Scientist: The target is an RNA binding protein from Eubacteriales, with this sequence: MCESNVYLKDGESEVMLMESVDIIEPYETGLKLMDIFGKQLFIQAKIKDMTLLNHRIILERLPLDSVKESPKCLSLTAI

The starting minibinder is: SSRDAKYRAQFKLAIQALKVMVANGEFEEARRLLEKVIREFEENPEISEELRKEFLRRLRKAYRKLAKQ

Predicted structure:
Amino acid sequence: MCESNVYLKDGESEVMLMESVDIIEPYETGLKLMDIFGKQLFIQAKIKDMTLLNHRIILERLPLDSVKESPKCLSLTAI
Amino acid sequence: SSRDAKYRAQFKLAIQALKVMVANGEFEEARRLLEKVIREFEENPEISEELRKEFLRRLRKAYRKLAKQ
Repeated sequence: MCESNVYLKDGESEVMLMESVDIIEPYETGLKLMDIFGKQLFIQAKIKDMTLLNHRIILERLPLDSVKESPKCLSLTAI
Repeated sequence: SSRDAKYRAQFKLAIQALKVMVANGEFEEARRLLEKVIREFEENPEISEELRKEFLRRLRKAYRKLAKQ
């Protein structure tokens, strides 16, 4: 198992949003998720937690009208 | 090996997640997540020492950059 399952935490509930996700990237004011089969999901959420040993990523939904800071230029490509 | 491929995929996903958080200006949150990811790779006995060393070198470099934010 090389990928992670992504869950959405909204209040006190966690619901599996997508299995076998291997790509996460910013998209507009939210996130683009893609699984190993190329299926895409777009969601207005931020990353809350990640536990790679358990193949879990937890997202928290953002309010529809939330204001975000502009993206910052910090290169992590060397990593 | 297939275990190496597994851990390379986990590393890539961790880096993608950190880049997302940095792009959103969530620097303290990114730093905390990176500390956790570093610990996971440090403590995982299944990762080869060669791969662990390479991943940790890169993750610690990212951590130092984030610590200045």

Colleague: All the structures and outcomes we discuss are computed predictions, with no measurement behind them.

Scientist: The first candidate carries V20K, in the binder's first helix. How does it fare?

Colleague: Predicted affinity is far lower. The binder's Val20 nestles among the target's Ile24, Glu25, Pro26, Leu31 and Ile47. With lysine, the model cannot place the binder reliably, so there are no new contacts to read. A long, charged side chain probably cannot be accommodated in this largely hydrophobic patch.

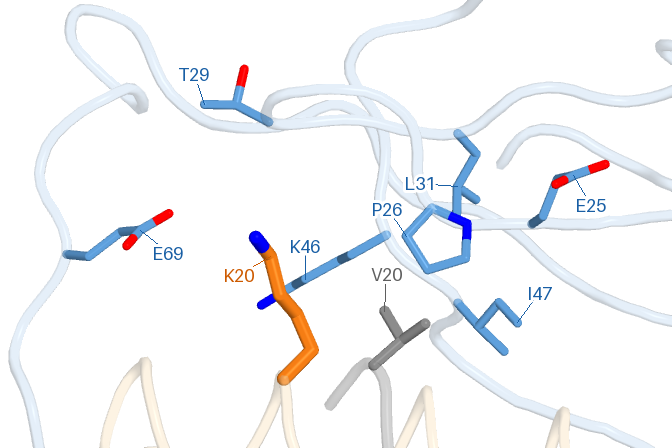
V20K, with the old side chain in gray, the new one in orange, and target residues including Pro26, Leu31 and Ile47 in blue. The close-ups each come from a single predicted structure, whose polar contacts are dashed; the discussion ignores those that don't recur across predictions.

Scientist: What about L13Y, in the same helix?

Colleague: It is far inferior by the score. Leucine lies against the target's Asp22, Ile24 and Ile57. Tyrosine gives up Ile24, reaches Cys2, Glu3 and Ser4, and hydrogen bonds to the backbone of Val21. Meanwhile, the binder's Gln10 loses its hydrogen bond to the target's Leu52. Making room for the ring seems to cost more than the added contacts return.

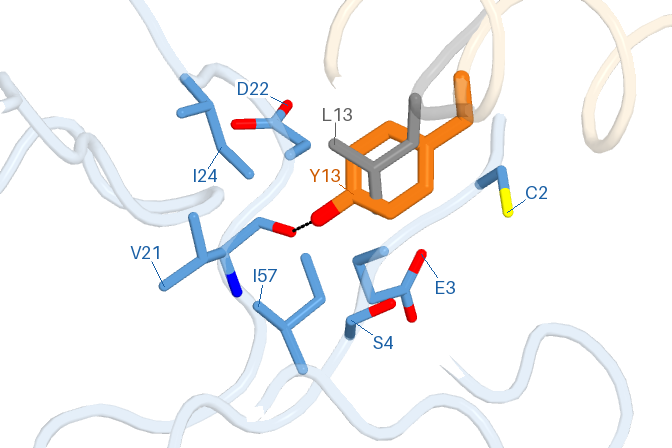
L13Y amid target residues including Val21, Asp22, Ile24 and Ile57.

Scientist: And A62I, in the third helix?

Colleague: Predicted affinity is about the same. Alanine touches the target's Ile79, and isoleucine adds Leu76, but the binder's Arg58 loses a hydrogen bond to the Ile79 backbone. These changes may cancel, or the target's tail may matter little. The starting design remains the incumbent.

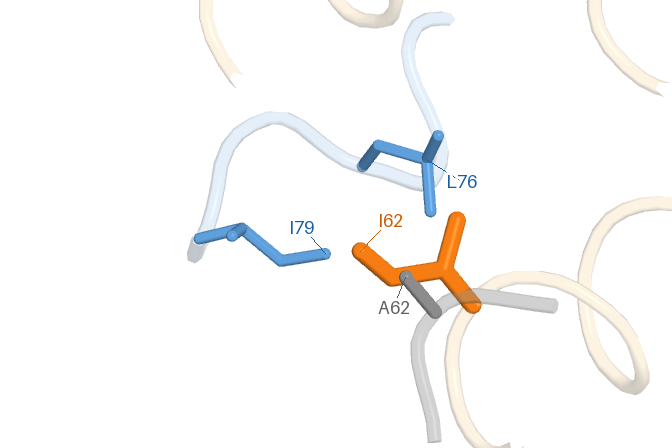
A62I beside the target's Leu76 and Ile79.

Scientist: What does L33F do in the second helix?

Colleague: It is predicted to impair binding severely. Both side chains meet the target's Met50, but the binder's Leu13, Val20 and Glu40 lose touch with the target's Asp22, Ile24 and Thr51, respectively. Despite gains that include a salt bridge to the target's Lys46, the bulkier ring appears to disturb the wider fit.

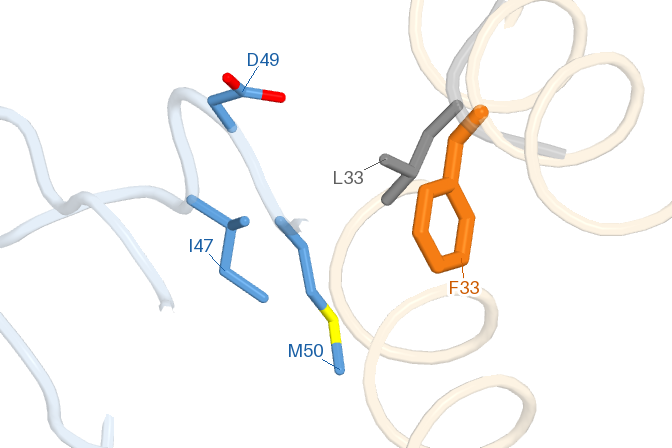
L33F with the target's Ile47, Asp49 and Met50.

Scientist: How about F41Y, further along that helix?

Colleague: Predicted affinity rises sharply. Phenylalanine only grazes the target's Leu52, whereas tyrosine rests against it. The binder's Ala14 also gains contact there, and its Leu13 adds the target's Val21 and Ile23. The new hydroxyl has no evident hydrogen bond to the target, so I infer that the benefit comes from closer seating. This candidate becomes the incumbent.

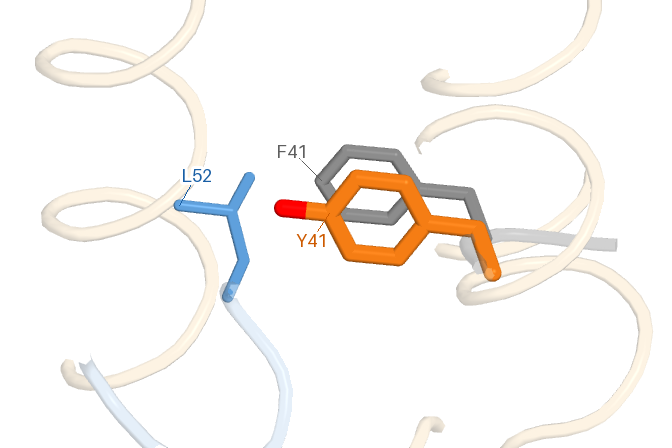
F41Y next to the target's Leu52.

Scientist: With Tyr41 carried forward, what happens with L18V in the first helix?

Colleague: That candidate is much less likely to bind, by the model. Leucine reaches the target's Met50, while valine makes no lasting contact, and the binder's Ala17 loses the target's Ile47. Valine is shorter and less suited to helices, and either property could contribute.

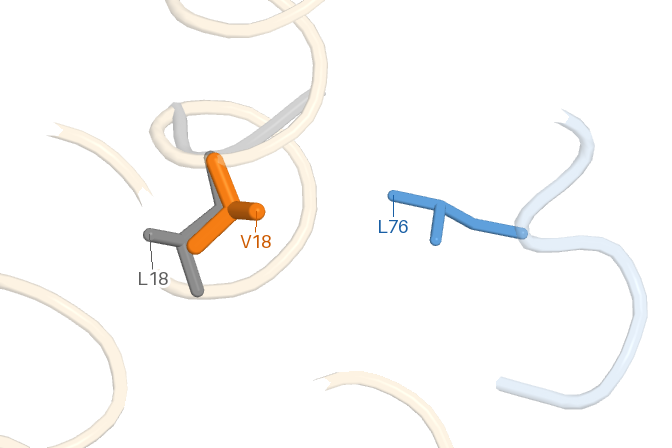
L18V near the target's Leu76, with the old binder overlaid on the new pose.

Scientist: And L18G, removing that side chain?

Colleague: Predicted affinity falls steeply. Glycine loses the target's Met50 and merely brushes Leu76, while the binder's Leu13 separates from the target's Val21 and Ile57. As with valine, the missing hydrophobic reach is a plausible cause, and glycine may also loosen the helix.

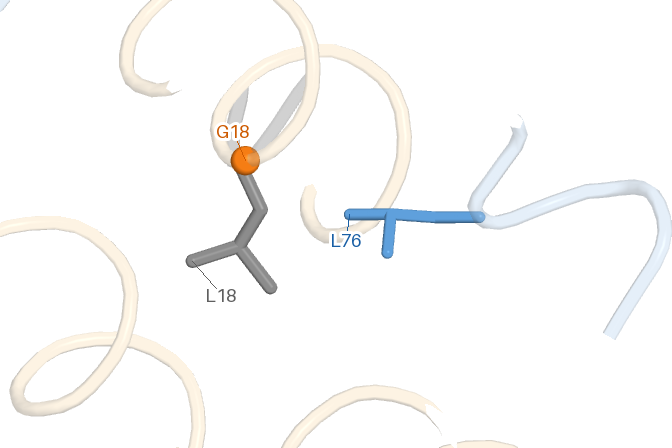
L18G and the target's Leu76, with the old binder superimposed on the new pose.

Scientist: What comes of A5K, near the start of the first helix?

Colleague: The score is essentially level. Neither alanine nor lysine holds a contact with the target, which probably explains why the charge is tolerated. Gains nearby, such as the binder's Lys6 touching the target's Cys2, bring no clear advantage, and the edit is not kept.

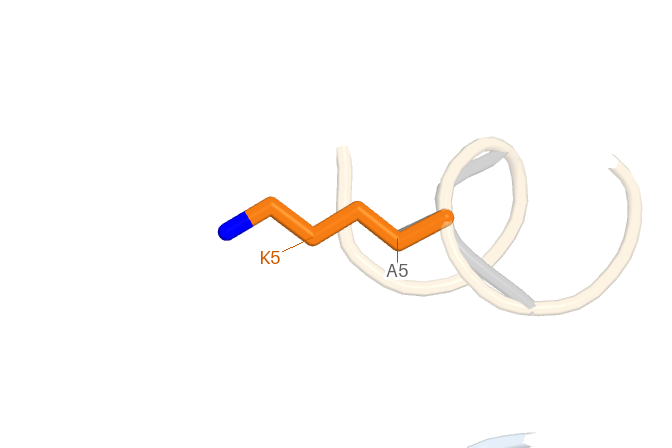
A5K, with the old binder laid over the new pose and no target residue near enough to draw.

Scientist: How does S2A compare, closer still to the binder's N terminus?

Colleague: It is inferior by the score. Serine has a glancing contact with the target's Met1, and alanine has no stable partner. The binder also loses contacts with the target's Val21 and Leu53 while gaining one with Ser4. These small changes do not clearly explain the decline.

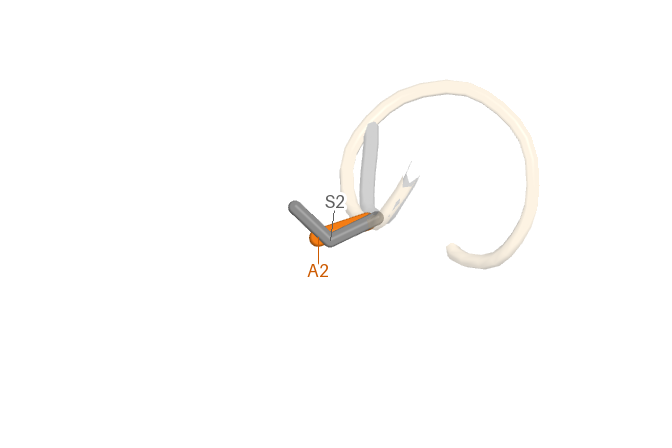
S2A, with the old binder aligned to the new pose and no target residue within drawing range.

Scientist: What about A14P, in the middle of the first helix?

Colleague: Predicted affinity is much lower. Alanine fits against the target's Met50 and Leu52, but proline retains only Leu52. The binder shifts, and its Gln10 loses both packing and a hydrogen bond there. Proline lacks the amide hydrogen a helix relies on, so distortion is a likely cause.

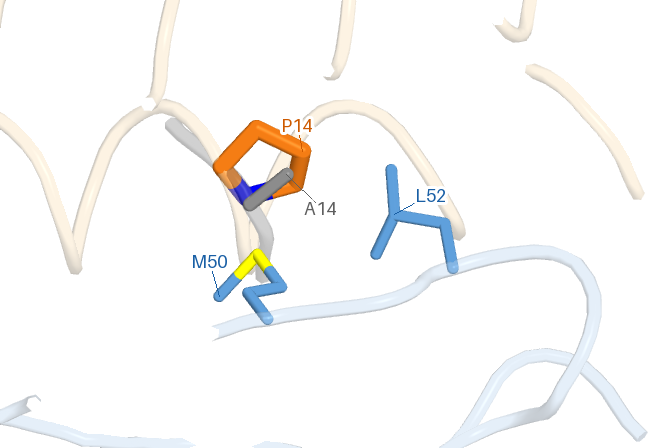
A14P facing the target's Met50 and Leu52.

Scientist: Back at binder position 13, how does L13F do?

Colleague: It is predicted to impair binding. Phenylalanine keeps all of leucine's partners and adds the target's Ser4. However, the binder's Ala17, Leu18 and Val20 lose the target's Ile47, Met50 and Leu31, respectively. Taken with tyrosine, this suggests that a ring here compromises packing elsewhere along the helix.

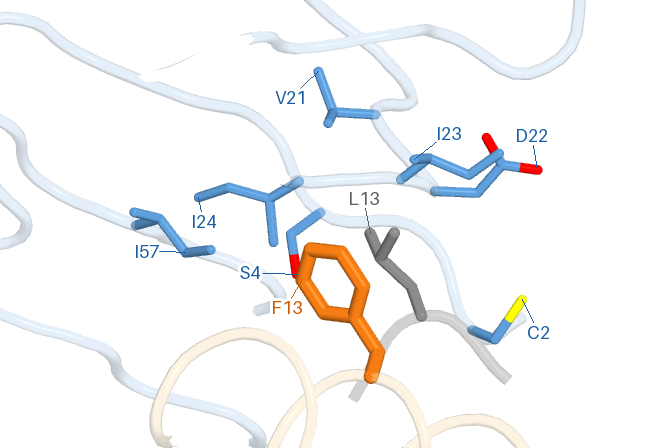
L13F among target residues including Ser4, Asp22, Ile24 and Ile57.

Scientist: And the candidate with L18N?

Colleague: It is far inferior to the incumbent by the score. Asparagine fails to hold the target's Met50, the binder moves, and contacts with the target's Val21, Ile47 and Leu52 are lost. Asparagine is close to leucine in size but polar, so the three replacements together suggest this position needs both reach and hydrophobicity.

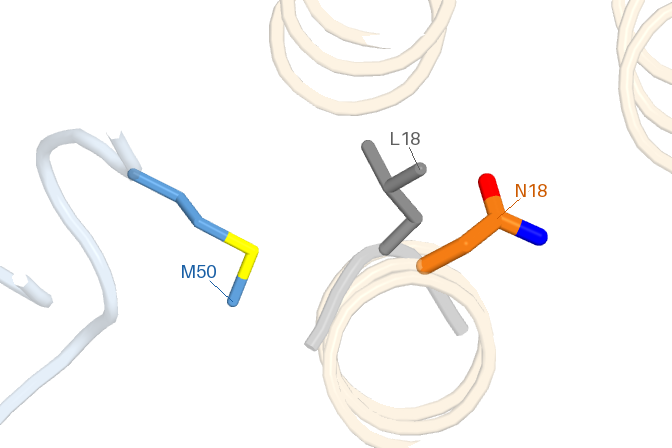
L18N alongside the target's Met50.

Scientist: What does A17F do, one residue earlier?

Colleague: Predicted affinity falls a long way. Alanine sits against the target's Ile47 and Met50. Phenylalanine adds Ile24 and Ile57, but the binder's Leu13 loses the target's Val21, Ile23 and Ile24. The ring seems to compete with that leucine for space, where a methyl group allows a close approach.

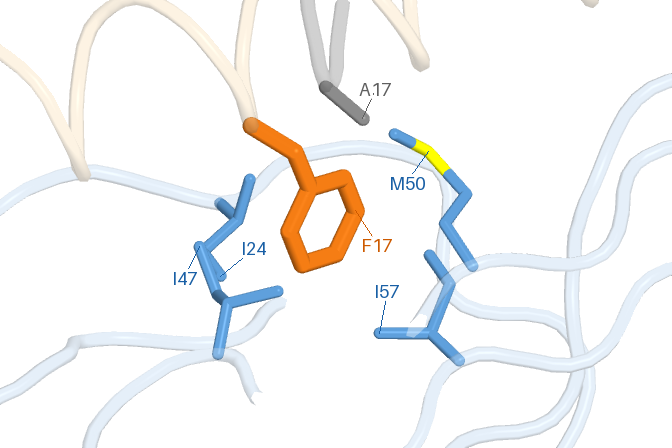
A17F with the target's Ile24, Ile47, Met50 and Ile57.

Scientist: What about V37F, in the second helix?

Colleague: This candidate is more likely to bind, by the model. Valine touches only the target's Leu52, while phenylalanine spans Met50 and Leu52. The binder's Leu13 also reaches that methionine, although some contacts go, including binder Ala17 with target Ile47. There appears to be room here for a ring to cover more hydrophobic surface. The new incumbent carries both F41Y and V37F.

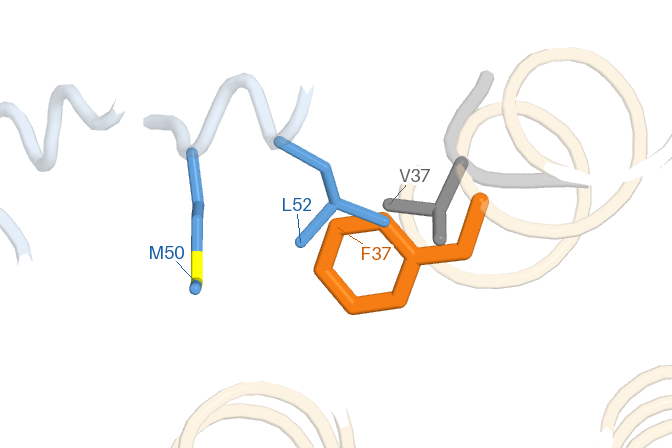
V37F beside the target's Met50 and Leu52.

Scientist: On that background, how does Q16I fare in the first helix?

Colleague: Predicted affinity is lower. Glutamine hydrogen bonds to the backbone of the target's Ile24, whereas isoleucine can only lean against that residue. The binder's Leu13 also loses the target's Asp22 and Ile23. The hydrogen bond probably helps align the helix with this strand.

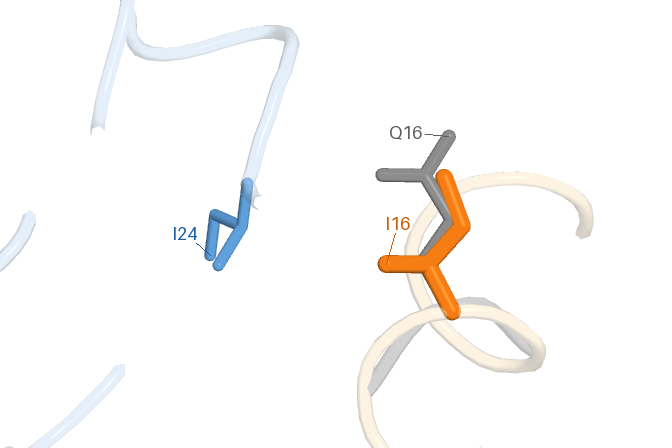
Q16I at the target's Ile24, with the old binder overlaid on the new pose.

Scientist: And E40L, in the second helix?

Colleague: By the model, it is less likely to bind. Glutamate contacts the target's Thr51 and Leu52 and hydrogen bonds to the backbones of Leu52 and Leu53. Leucine touches both of those leucines but cannot make the bonds, and the binder's Gln10 loses its backbone bond too. Hydrophobic contact apparently does not replace this polar anchoring.

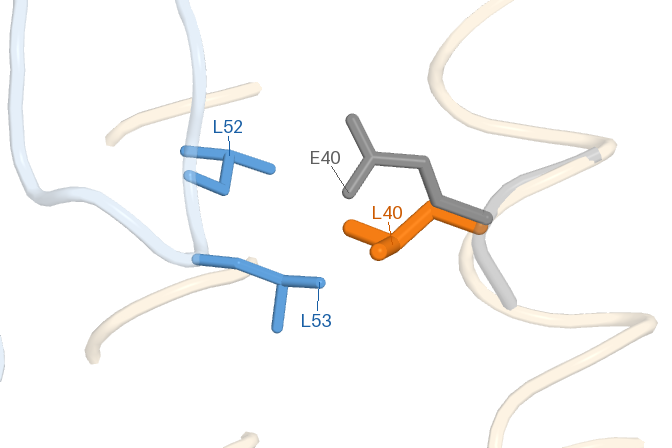
E40L by the target's Leu52 and Leu53, with the old binder superimposed on the new pose.

Scientist: What happens with E40G at the same position?

Colleague: Predicted affinity falls. Glycine keeps none of glutamate's contacts, and the binder's Lys36 no longer rests against the target's Thr51. Both replacements remove the hydrogen bonds to the target's backbone, which points to those bonds as glutamate's main contribution.

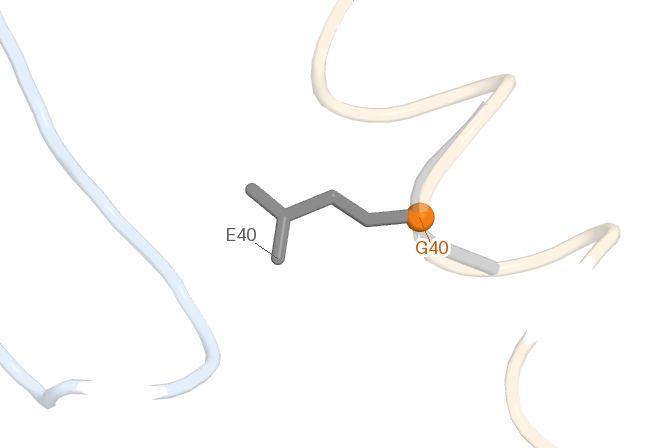
E40G, with the old binder laid over the new pose and no target residue close enough to show.

Scientist: How about K6E, reversing a charge in the first helix?

Colleague: Predicted affinity is practically unchanged. Lysine lies against the target's Met1 and Cys2, while glutamate instead hydrogen bonds to the Met1 backbone. This edge of the interface seems to accept either charge, and the incumbent stays.

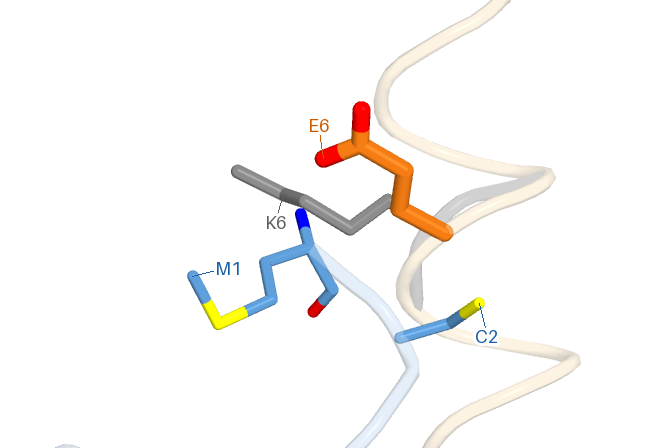
K6E near the target's Met1 and Cys2, with the old binder aligned to the new pose.

Scientist: Which design is best overall?

Colleague: The one combining F41Y and V37F, which is far superior to the start by the score and has a confidently predicted interface. Its sequence is: SSRDAKYRAQFKLAIQALKVMVANGEFEEARRLLEKFIREYEENPEISEELRKEFLRRLRKAYRKLAKQ

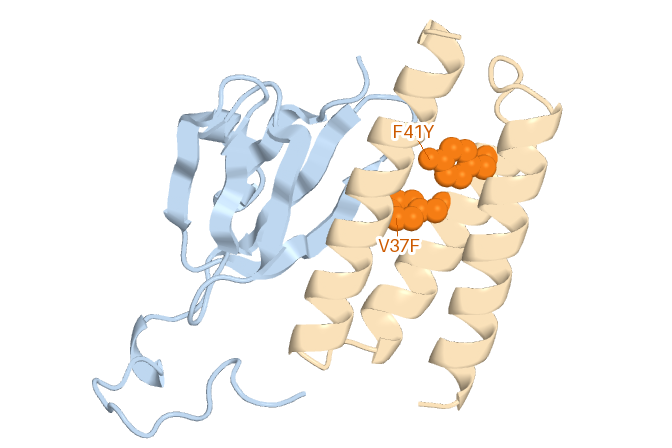
The whole final complex, with the target in pale blue, the binder in pale orange, and the side chains from V37F and F41Y as orange spheres.

Scientist: So what does this target want from a binder?

Colleague: The predictions favor hydrophobic cover over the target's Met50 and Leu52, supplied by the binder's Leu33, Phe37 and Tyr41. On the first helix, they favor Leu13 against the target's Ile24 and Ile57, and Val20 against its Pro26, Leu31 and Ile47. Leucine is also preferred at binder position 18, though it is not among the final design's main contacts.

Around that core, they favor polar side chains that bond to the target's backbone: the binder's Gln16 to Ile24, and its Glu40 to Leu52 and Leu53. The binder's Gln10 and Lys36 make such bonds too, and Lys36 forms a salt bridge with the target's Asp49, but no edit tests either.

Added bulk pays only where it fits. The predictions argue against aromatic rings at binder positions 13, 17 and 33, lysine at 20, proline at 14, short or polar residues at 18, and trading the hydrogen bonds at 16 and 40 for hydrophobic contact.